Substitutions in an antibody Fv against a phage helix-turn-helix protein

The target is an HTH cro/C1-type domain-containing protein from an unclassified Rauchvirus, or possibly one domain of it: MNGLTVIRERMRLTPKQLAYELDVDVETVRNQERASSPRKIYLLAAQRLEDQRADEDKRTLNELRSVIKRVADLAEKGVML

The starting binder is an antibody Fv with heavy and light variable domains: VH: EVQLQQSGAELVKPGASVKISCKASGYTSDRLPMNWVKQSRGKSLEWIGYIRLASDIKNYNQRFKGKATLTVDKSSSTAYIQLNSLTSEDSAVYYCARTGRPYSMGLAYWGQGTSVTVSS VL: DIVMTQTTSSLSASLGDRVTISCRASQDIENDLNWYQQKPDGTVKLLLYYASNLQSGVPSRFSGSGSGTDYSLTISNLEPEDIATYYCQQQDSRTSTFGGGTKLEIK

Co-folded model of the target and the binder:
Amino acid sequence: MNGLTVIRERMRLTPKQLAYELDVDVETVRNQERASSPRKIYLLAAQRLEDQRADEDKRTLNELRSVIKRVADLAEKGVML
Amino acid sequence: EVQLQQSGAELVKPGASVKISCKASGYTSDRLPMNWVKQSRGKSLEWIGYIRLASDIKNYNQRFKGKATLTVDKSSSTAYIQLNSLTSEDSAVYYCARTGRPYSMGLAYWGQGTSVTVSS
Amino acid sequence: DIVMTQTTSSLSASLGDRVTISCRASQDIENDLNWYQQKPDGTVKLLLYYASNLQSGVPSRFSGSGSGTDYSLTISNLEPEDIATYYCQQQDSRTSTFGGGTKLEIK
Repeated sequence: MNGLTVIRERMRLTPKQLAYELDVDVETVRNQERASSPRKIYLLAAQRLEDQRADEDKRTLNELRSVIKRVADLAEKGVML
Repeated sequence: EVQLQQSGAELVKPGASVKISCKASGYTSDRLPMNWVKQSRGKSLEWIGYIRLASDIKNYNQRFKGKATLTVDKSSSTAYIQLNSLTSEDSAVYYCARTGRPYSMGLAYWGQGTSVTVSS
Repeated sequence: DIVMTQTTSSLSASLGDRVTISCRASQDIENDLNWYQQKPDGTVKLLLYYASNLQSGVPSRFSGSGSGTDYSLTISNLEPEDIATYYCQQQDSRTSTFGGGTKLEIK
């Protein structure tokens, strides 16, 4: 499996969705994935996108954990009262 | 919450230019493109183009090349559309819009619209 | 360019009805099709993305279906706030095209 395809599938993106994120035509992504070795700039761009999405997901998870803790704290106070 | 705030209504003379702003606020990403959409009275939505705030990369509907110019001010998270050589055909409401979460190509966030009236 | 056609420009229905709005693409768009609601005051809202995925905060009485060139928006149990114009939109990686819209009125 081509290295660009591996990164894209890890993100659960279609070729068109990756092309949208990278600001290229979808045929550019398809051509790079059909090649034996995609050009380095596309691999770097896809990896950066994956890193950015991971950072965004981490922030969302931290927000959810904060909400869950507040709900648990409120439930404990309600039981005590 | 992402909010898109557009500049106010414009009444302009034929042949003039107008510049409309769209300021993004709240939790936003400058990676995602700002789209612009035209709607003439009683007509459908018409895609003009998009610009990415971070990279300044632009893509236009061919019908608006030469008519519309998209720019950004990265420091204020503000996108602009400039409309040149205005005629009555340019009288419309202009929207900014962008994608949101989850990562989809759907335009989840819309500005309130800016009315442009070109008086003869 | 991809042409998006909404054959029905205007549709009239009763409260509680099930209505279906059609959208046809000039070529296979691989489910890259979004649906929007525009209220009479001009407010635009994303309803569905990728043909059938419900946008957060949209009531479950809205649903989407289709593939290839033919797509549909279905509204079950029509409510007064559903008075609006509905647009389909094809989204390519770098360009986009809207359908002509379908105005929904309640009798």

The site is mostly helical. One part runs from L13 to R30 and includes K16, Q17, A19, Y20, E21 and a loop made of D23, V24 and D25. The other runs from L49 to E63 and includes R53, E56, D57 and R59. At the start, the heavy chain reaches both parts, while the light chain touches only the first.

Binder residues are always labelled heavy or light below, and unlabelled residues belong to the target. Numbering is sequential along each chain and follows no antibody scheme. Every structure and every change in binding comes from a computer model's assessment of predicted interfaces, and nothing has been measured. Each round makes a substitution in the reference, meaning the best design so far, and is compared with it.

1. Light T95P, in CDR-L3, comes out behind in the prediction. The threonine has no consistent contact with the target, and the proline variant cannot be placed with confidence, so contacts do not explain the result. One possibility is that proline, which restricts the backbone and lacks an amide hydrogen, distorts the loop that presents light S93 and light R94 to the target. The starting design remains the reference.

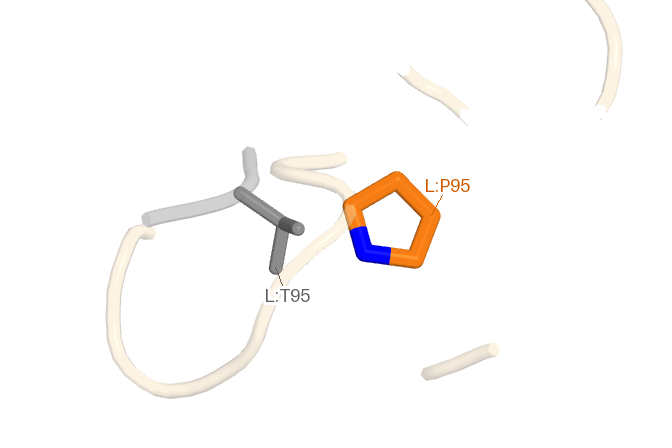
Light T95P laid onto the earlier design's pose, with the old side chain gray and the new one orange; target residues, blue in these close-ups, are too distant to appear here. Only one of the repeated predictions is pictured each time, with dashes for its possible hydrogen bonds; a bond that most other predictions lack is treated as absent in the text.

2. With heavy I57V, in CDR-H2, computed binding goes up. Both side chains rest against D23, and valine keeps the branched shape with one carbon fewer. Elsewhere, heavy Y27 gains contact with R59 and the backbone of light I29 forms a hydrogen bond to K16, while heavy T99 leaves Y20. The shorter side chain may let the whole Fv settle a little differently. This variant becomes the reference.

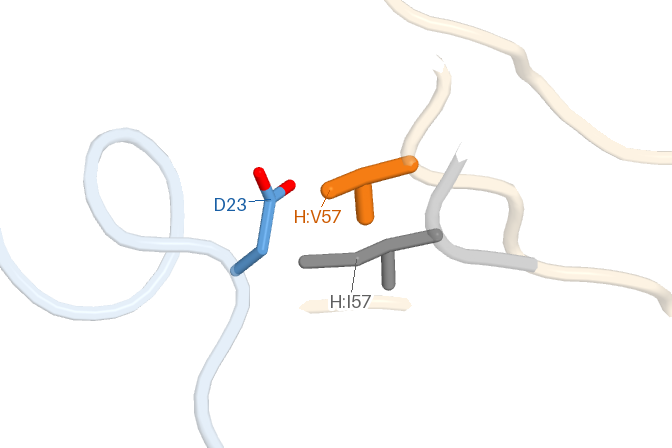
Heavy I57V beside target D23.

3. Heavy V57S leaves predicted binding about unchanged. Serine replaces the nonpolar contact with D23 by a hydrogen bond to it, and heavy P33 and heavy T99 pick up contacts with Y20. Taken with the previous round, this suggests that a small side chain suits the position better than isoleucine, and that polarity matters little. Valine stays in the reference.

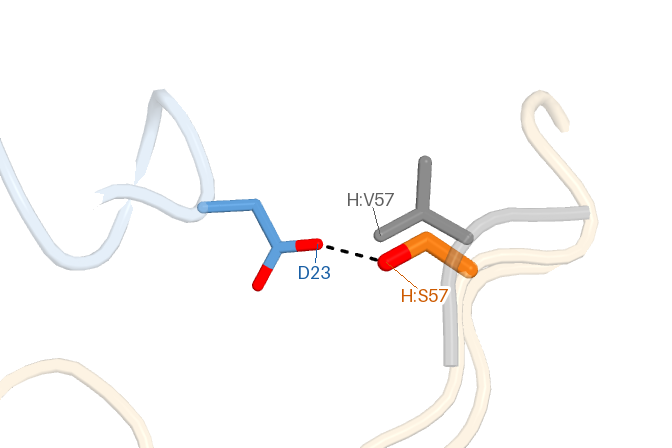
Heavy V57S beside target D23.

4. The calculation is roughly indifferent to heavy S29F, in CDR-H1. In the reference, the serine hydrogen-bonds to E56, whereas phenylalanine simply lies against that residue. Heavy T99 gains contact with Y20, but heavy R31 comes close to the similarly charged R53. There appears to be room for a ring here, with gains and losses perhaps cancelling. The substitution is not carried forward.

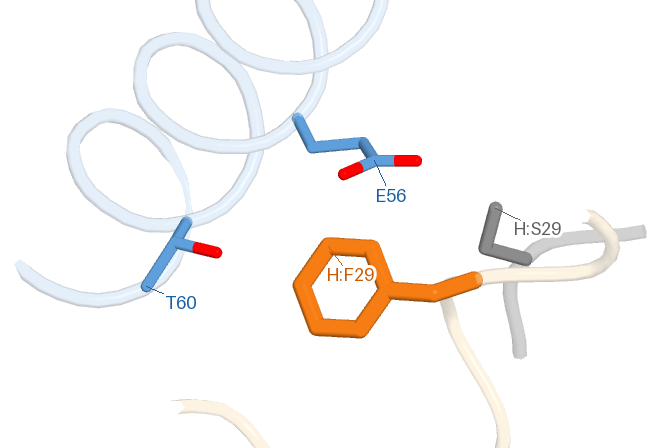
Heavy S29F with target E56 and T60.

5. Heavy M105I, in CDR-H3, is predicted to destabilize the complex severely. The methionine sits against Y20, and no reliable pose emerges for the isoleucine variant. Both residues are hydrophobic and similar in size, so shape is the likely issue. Methionine is unbranched and can bend along an aromatic ring, while isoleucine branches right next to the backbone. Methionine is retained.

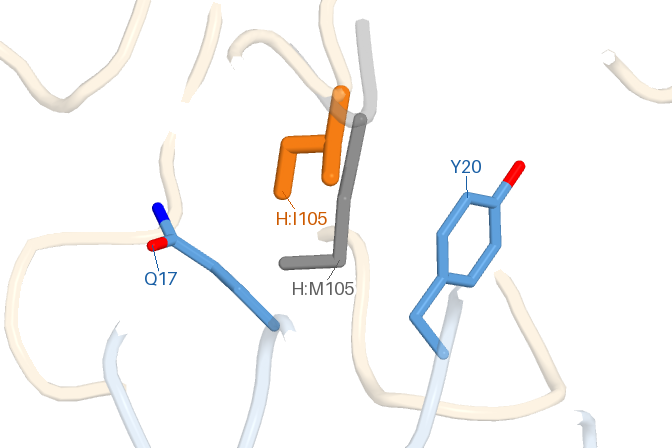
Heavy M105I with target Q17 and Y20.

6. Predicted binding is reduced by heavy R31S. This CDR-H1 arginine ties the two parts of the site together, making salt bridges to E21 and E56 while lying against L49 and Q52. The serine variant has no dependable pose to inspect. Still, a short, neutral side chain cannot reproduce either the reach or the charge, which plausibly accounts for the drop. The reference keeps arginine.

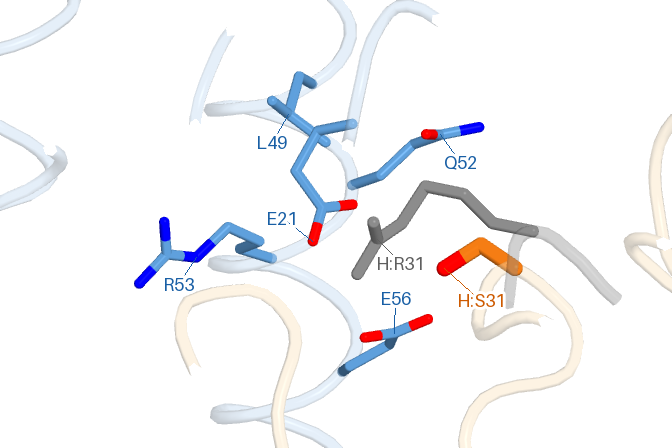
Heavy R31S with target E21, L49, Q52, R53 and E56.

7. Heavy S55T, in CDR-H2, is favored by the calculation. Neither serine nor threonine touches the target consistently, so the contacts offer no explanation. The added methyl group might steady the loop carrying heavy R52 and heavy V57, though that is only a guess. The reference now contains heavy I57V + heavy S55T.

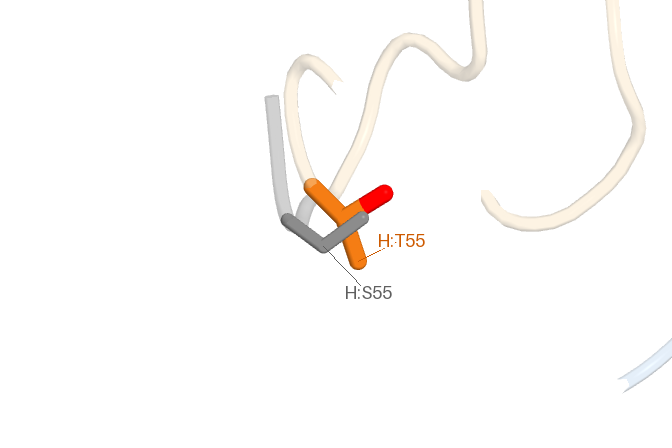
Heavy S55T, with no target residue near enough to be drawn.

8. Heavy S104P, in CDR-H3, comes out far ahead in the prediction. The serine has no lasting contact, but proline nestles against L13, Q17, Y20 and E21. Its compact, nonpolar ring seems to fill a patch that was going unused, and it may also hold the loop in a suitable shape.

Around it, heavy Y50 gains contact with Y20, heavy S29 presses against E56, and heavy R31 moves near the positive charge of R53. Heavy Y103 gives up a hydrogen bond to E56, and light R94 no longer rests on D23 and V24. The new packing apparently outweighs these costs, and the proline joins the reference.

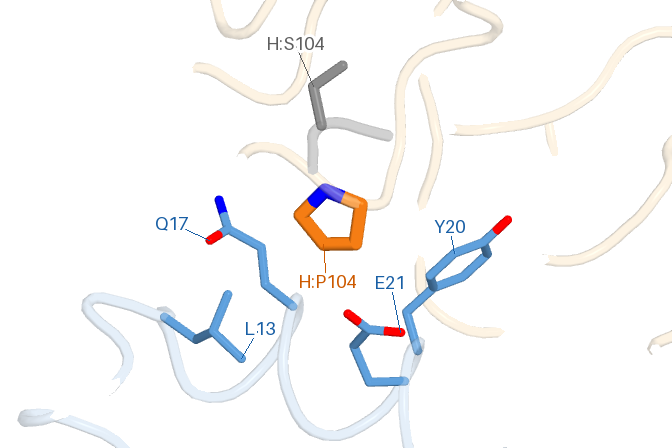
Heavy S104P with target L13, Q17, Y20 and E21.

9. Computed binding goes down with light S93E, in CDR-L3. Serine touches A19, and the longer glutamate also reaches Y20, D25 and V26, hydrogen-bonding to the V26 backbone. However, it brings a negative charge close to D25. Heavy Y27 gains contact with E56 and light E30 forms a salt bridge to K16, but three interactions disappear: the light I29 backbone with K16, light D32 with Q17, and light Q91 with Y20. Repulsion and this rearrangement probably cost more than the added contacts return, so serine stays.

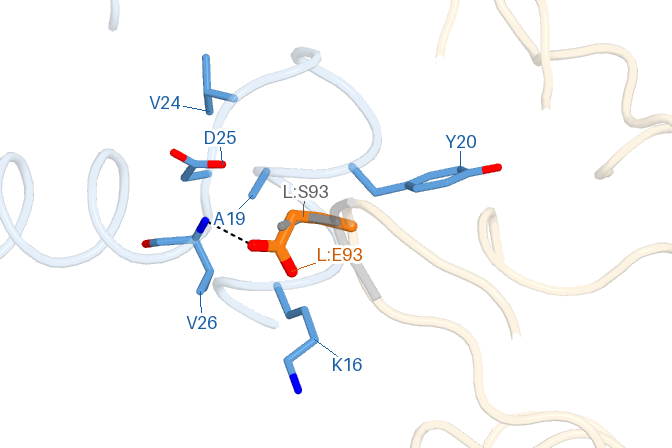
Light S93E with target K16, A19, Y20, V24, D25 and V26.

10. Heavy N35R, at the end of CDR-H1, is strongly disfavored by the calculation. Asparagine only grazes Y20, and arginine does no more. Meanwhile, heavy S29 loses its packing against E56, heavy Y50 against Y20, and heavy V57 against D23. This position usually points toward the junction of the heavy and light domains, where a long, charged side chain could displace the surrounding loops. The reference is unchanged.

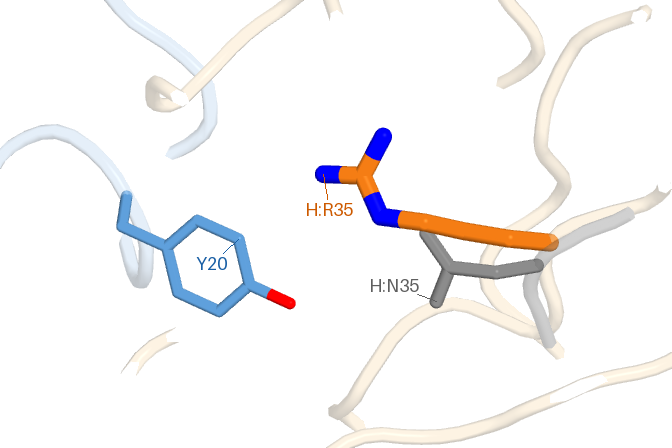
Heavy N35R near target Y20.

11. Light D32M, in CDR-L1, falls far behind in the prediction. The aspartate lies against K16, forms a salt bridge with it and hydrogen-bonds to Q17. Methionine preserves only the packing, and the backbone hydrogen bond from light I29 to K16 also goes. Light E30 takes up a salt bridge with K16 and heavy Y27 touches E56, without making up the difference. The inference is that this spot needs a short carboxylate able to serve both K16 and Q17. Aspartate is kept.

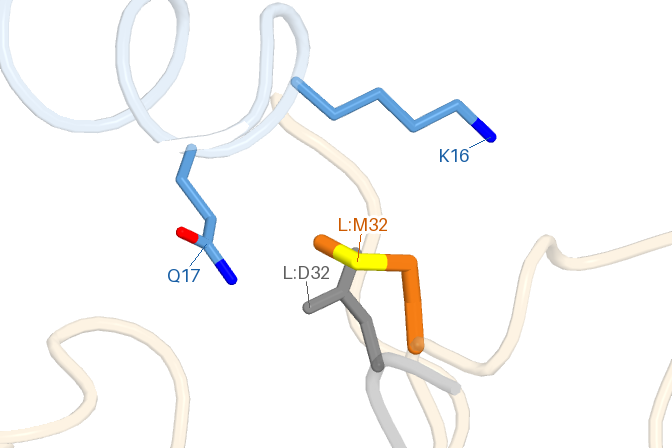
Light D32M with target K16 and Q17.

12. Light E30W, also in CDR-L1, sharply reduces predicted binding. The glutamate makes a salt bridge with R30, and the model cannot settle on a pose for the tryptophan variant. Losing the charge pair is a likely cause, although the bulk of the indole could contribute, and this substitution cannot separate the two. Glutamate remains in the reference.

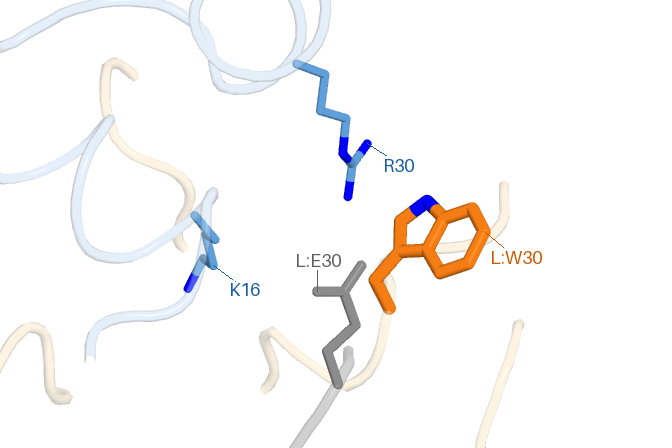
Light E30W with target K16 and R30.

13. With heavy R52H, in CDR-H2, computed binding drops steeply. The arginine lies along D23, forms a salt bridge with it and hydrogen-bonds to the backbone of Y20. The histidine variant's placement is too uncertain for its contacts to be read. Histidine is shorter and mostly uncharged at neutral pH, so it probably cannot do both jobs. Arginine stays.

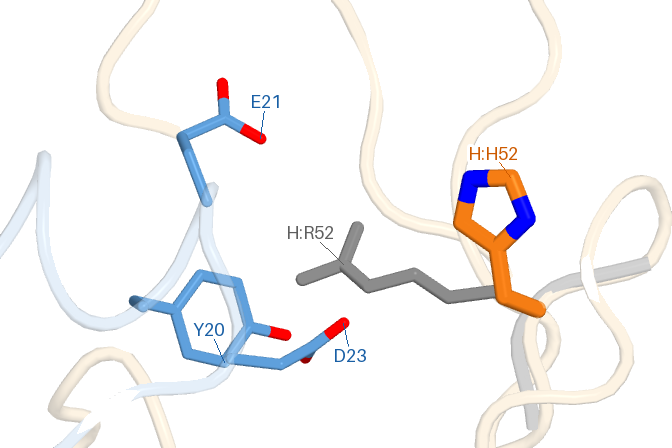
Heavy R52H laid onto the earlier design's pose, with target Y20, E21 and D23.

14. Light D92F, in CDR-L3, is predicted to destabilize the complex greatly. The aspartate only brushes K16 and Y20, while phenylalanine touches V26 and makes a backbone hydrogen bond to K16. Heavy R52 gains contact with E21, and light R94 with D23 and D25. Across the site, heavy S29 loses its packing on E56, and heavy R101 pulls away from R53, shedding both a backbone hydrogen bond and an unfavorable charge pairing.

These mixed changes do not clearly explain so large a fall. The ring may tilt the Fv, or the aspartate's charge near K16 may matter more than its slight contact suggests. The substitution is dropped.

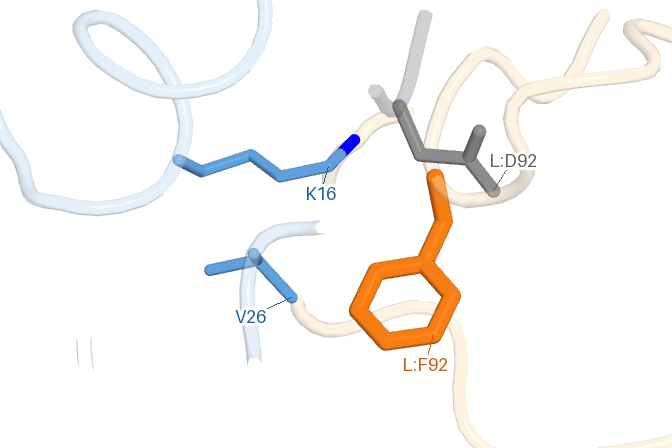
Light D92F with target K16 and V26.

15. Heavy Y50R, in CDR-H2, makes no clear difference to computed binding. Tyrosine lies against Y20 and hydrogen-bonds to D23. Arginine keeps the Y20 contact but loses the hydrogen bond and forms no salt bridge in its place, and light S93 slips off A19. This suggests that covering Y20 is the more useful job here, and that either large side chain can do it. The reference keeps tyrosine.

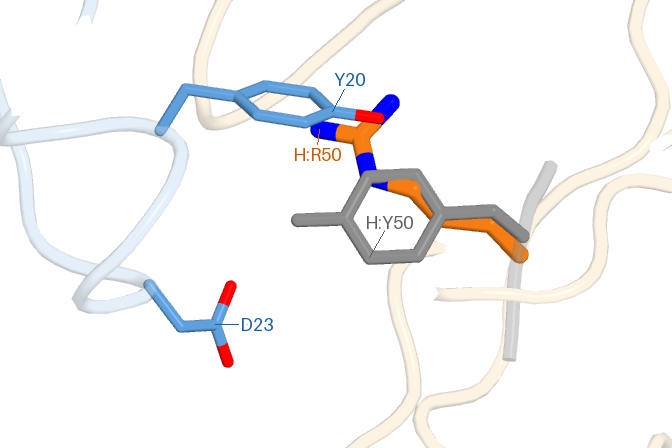
Heavy Y50R with target Y20 and D23.

The best design overall is the one from round 8, carrying heavy S55T + heavy I57V + heavy S104P. It comes out far ahead of the start in the prediction, with the proline giving the largest step, though its modelled interface is only moderately confident.

Its sequences are: VH: EVQLQQSGAELVKPGASVKISCKASGYTSDRLPMNWVKQSRGKSLEWIGYIRLATDVKNYNQRFKGKATLTVDKSSSTAYIQLNSLTSEDSAVYYCARTGRPYPMGLAYWGQGTSVTVSS VL: DIVMTQTTSSLSASLGDRVTISCRASQDIENDLNWYQQKPDGTVKLLLYYASNLQSGVPSRFSGSGSGTDYSLTISNLEPEDIATYYCQQQDSRTSTFGGGTKLEIK

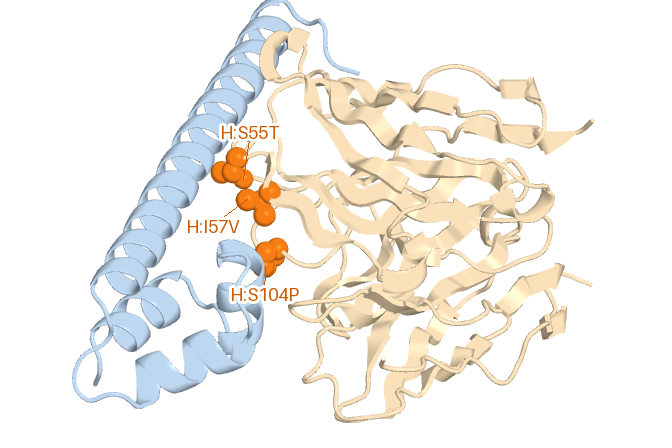
The whole final complex, with the target pale blue, the binder pale orange and the side chains that differ from the start as orange spheres.

For this target, the predictions favor close packing around Y20, surrounded by well-placed charge pairs. The center is best served by proline at heavy 104, against L13, Q17, Y20 and E21, and by flexible methionine at heavy 105. Heavy 50 can cover Y20 with either tyrosine or arginine.

Around that center, the calculation prefers arginine at heavy 31 for E21 and E56, arginine at heavy 52 for D23, aspartate at light 32 for K16 and Q17, and glutamate at light 30 for R30. Heavy R101 pairs with E56 and D57, and light R94 with D25, though neither is tested by substitution. Heavy 57 suits a small residue, heavy 55 prefers threonine to serine, and heavy 29 tolerates serine or phenylalanine.

The predictions argue against removing the tested salt bridges or putting an acid at light 93 beside D25. They also disfavor branched isoleucine at heavy 105, arginine at heavy 35, phenylalanine at light 92 and proline at light 95. Those last three positions make little or no contact in the reference, so being clear of the target does not make a residue free to change.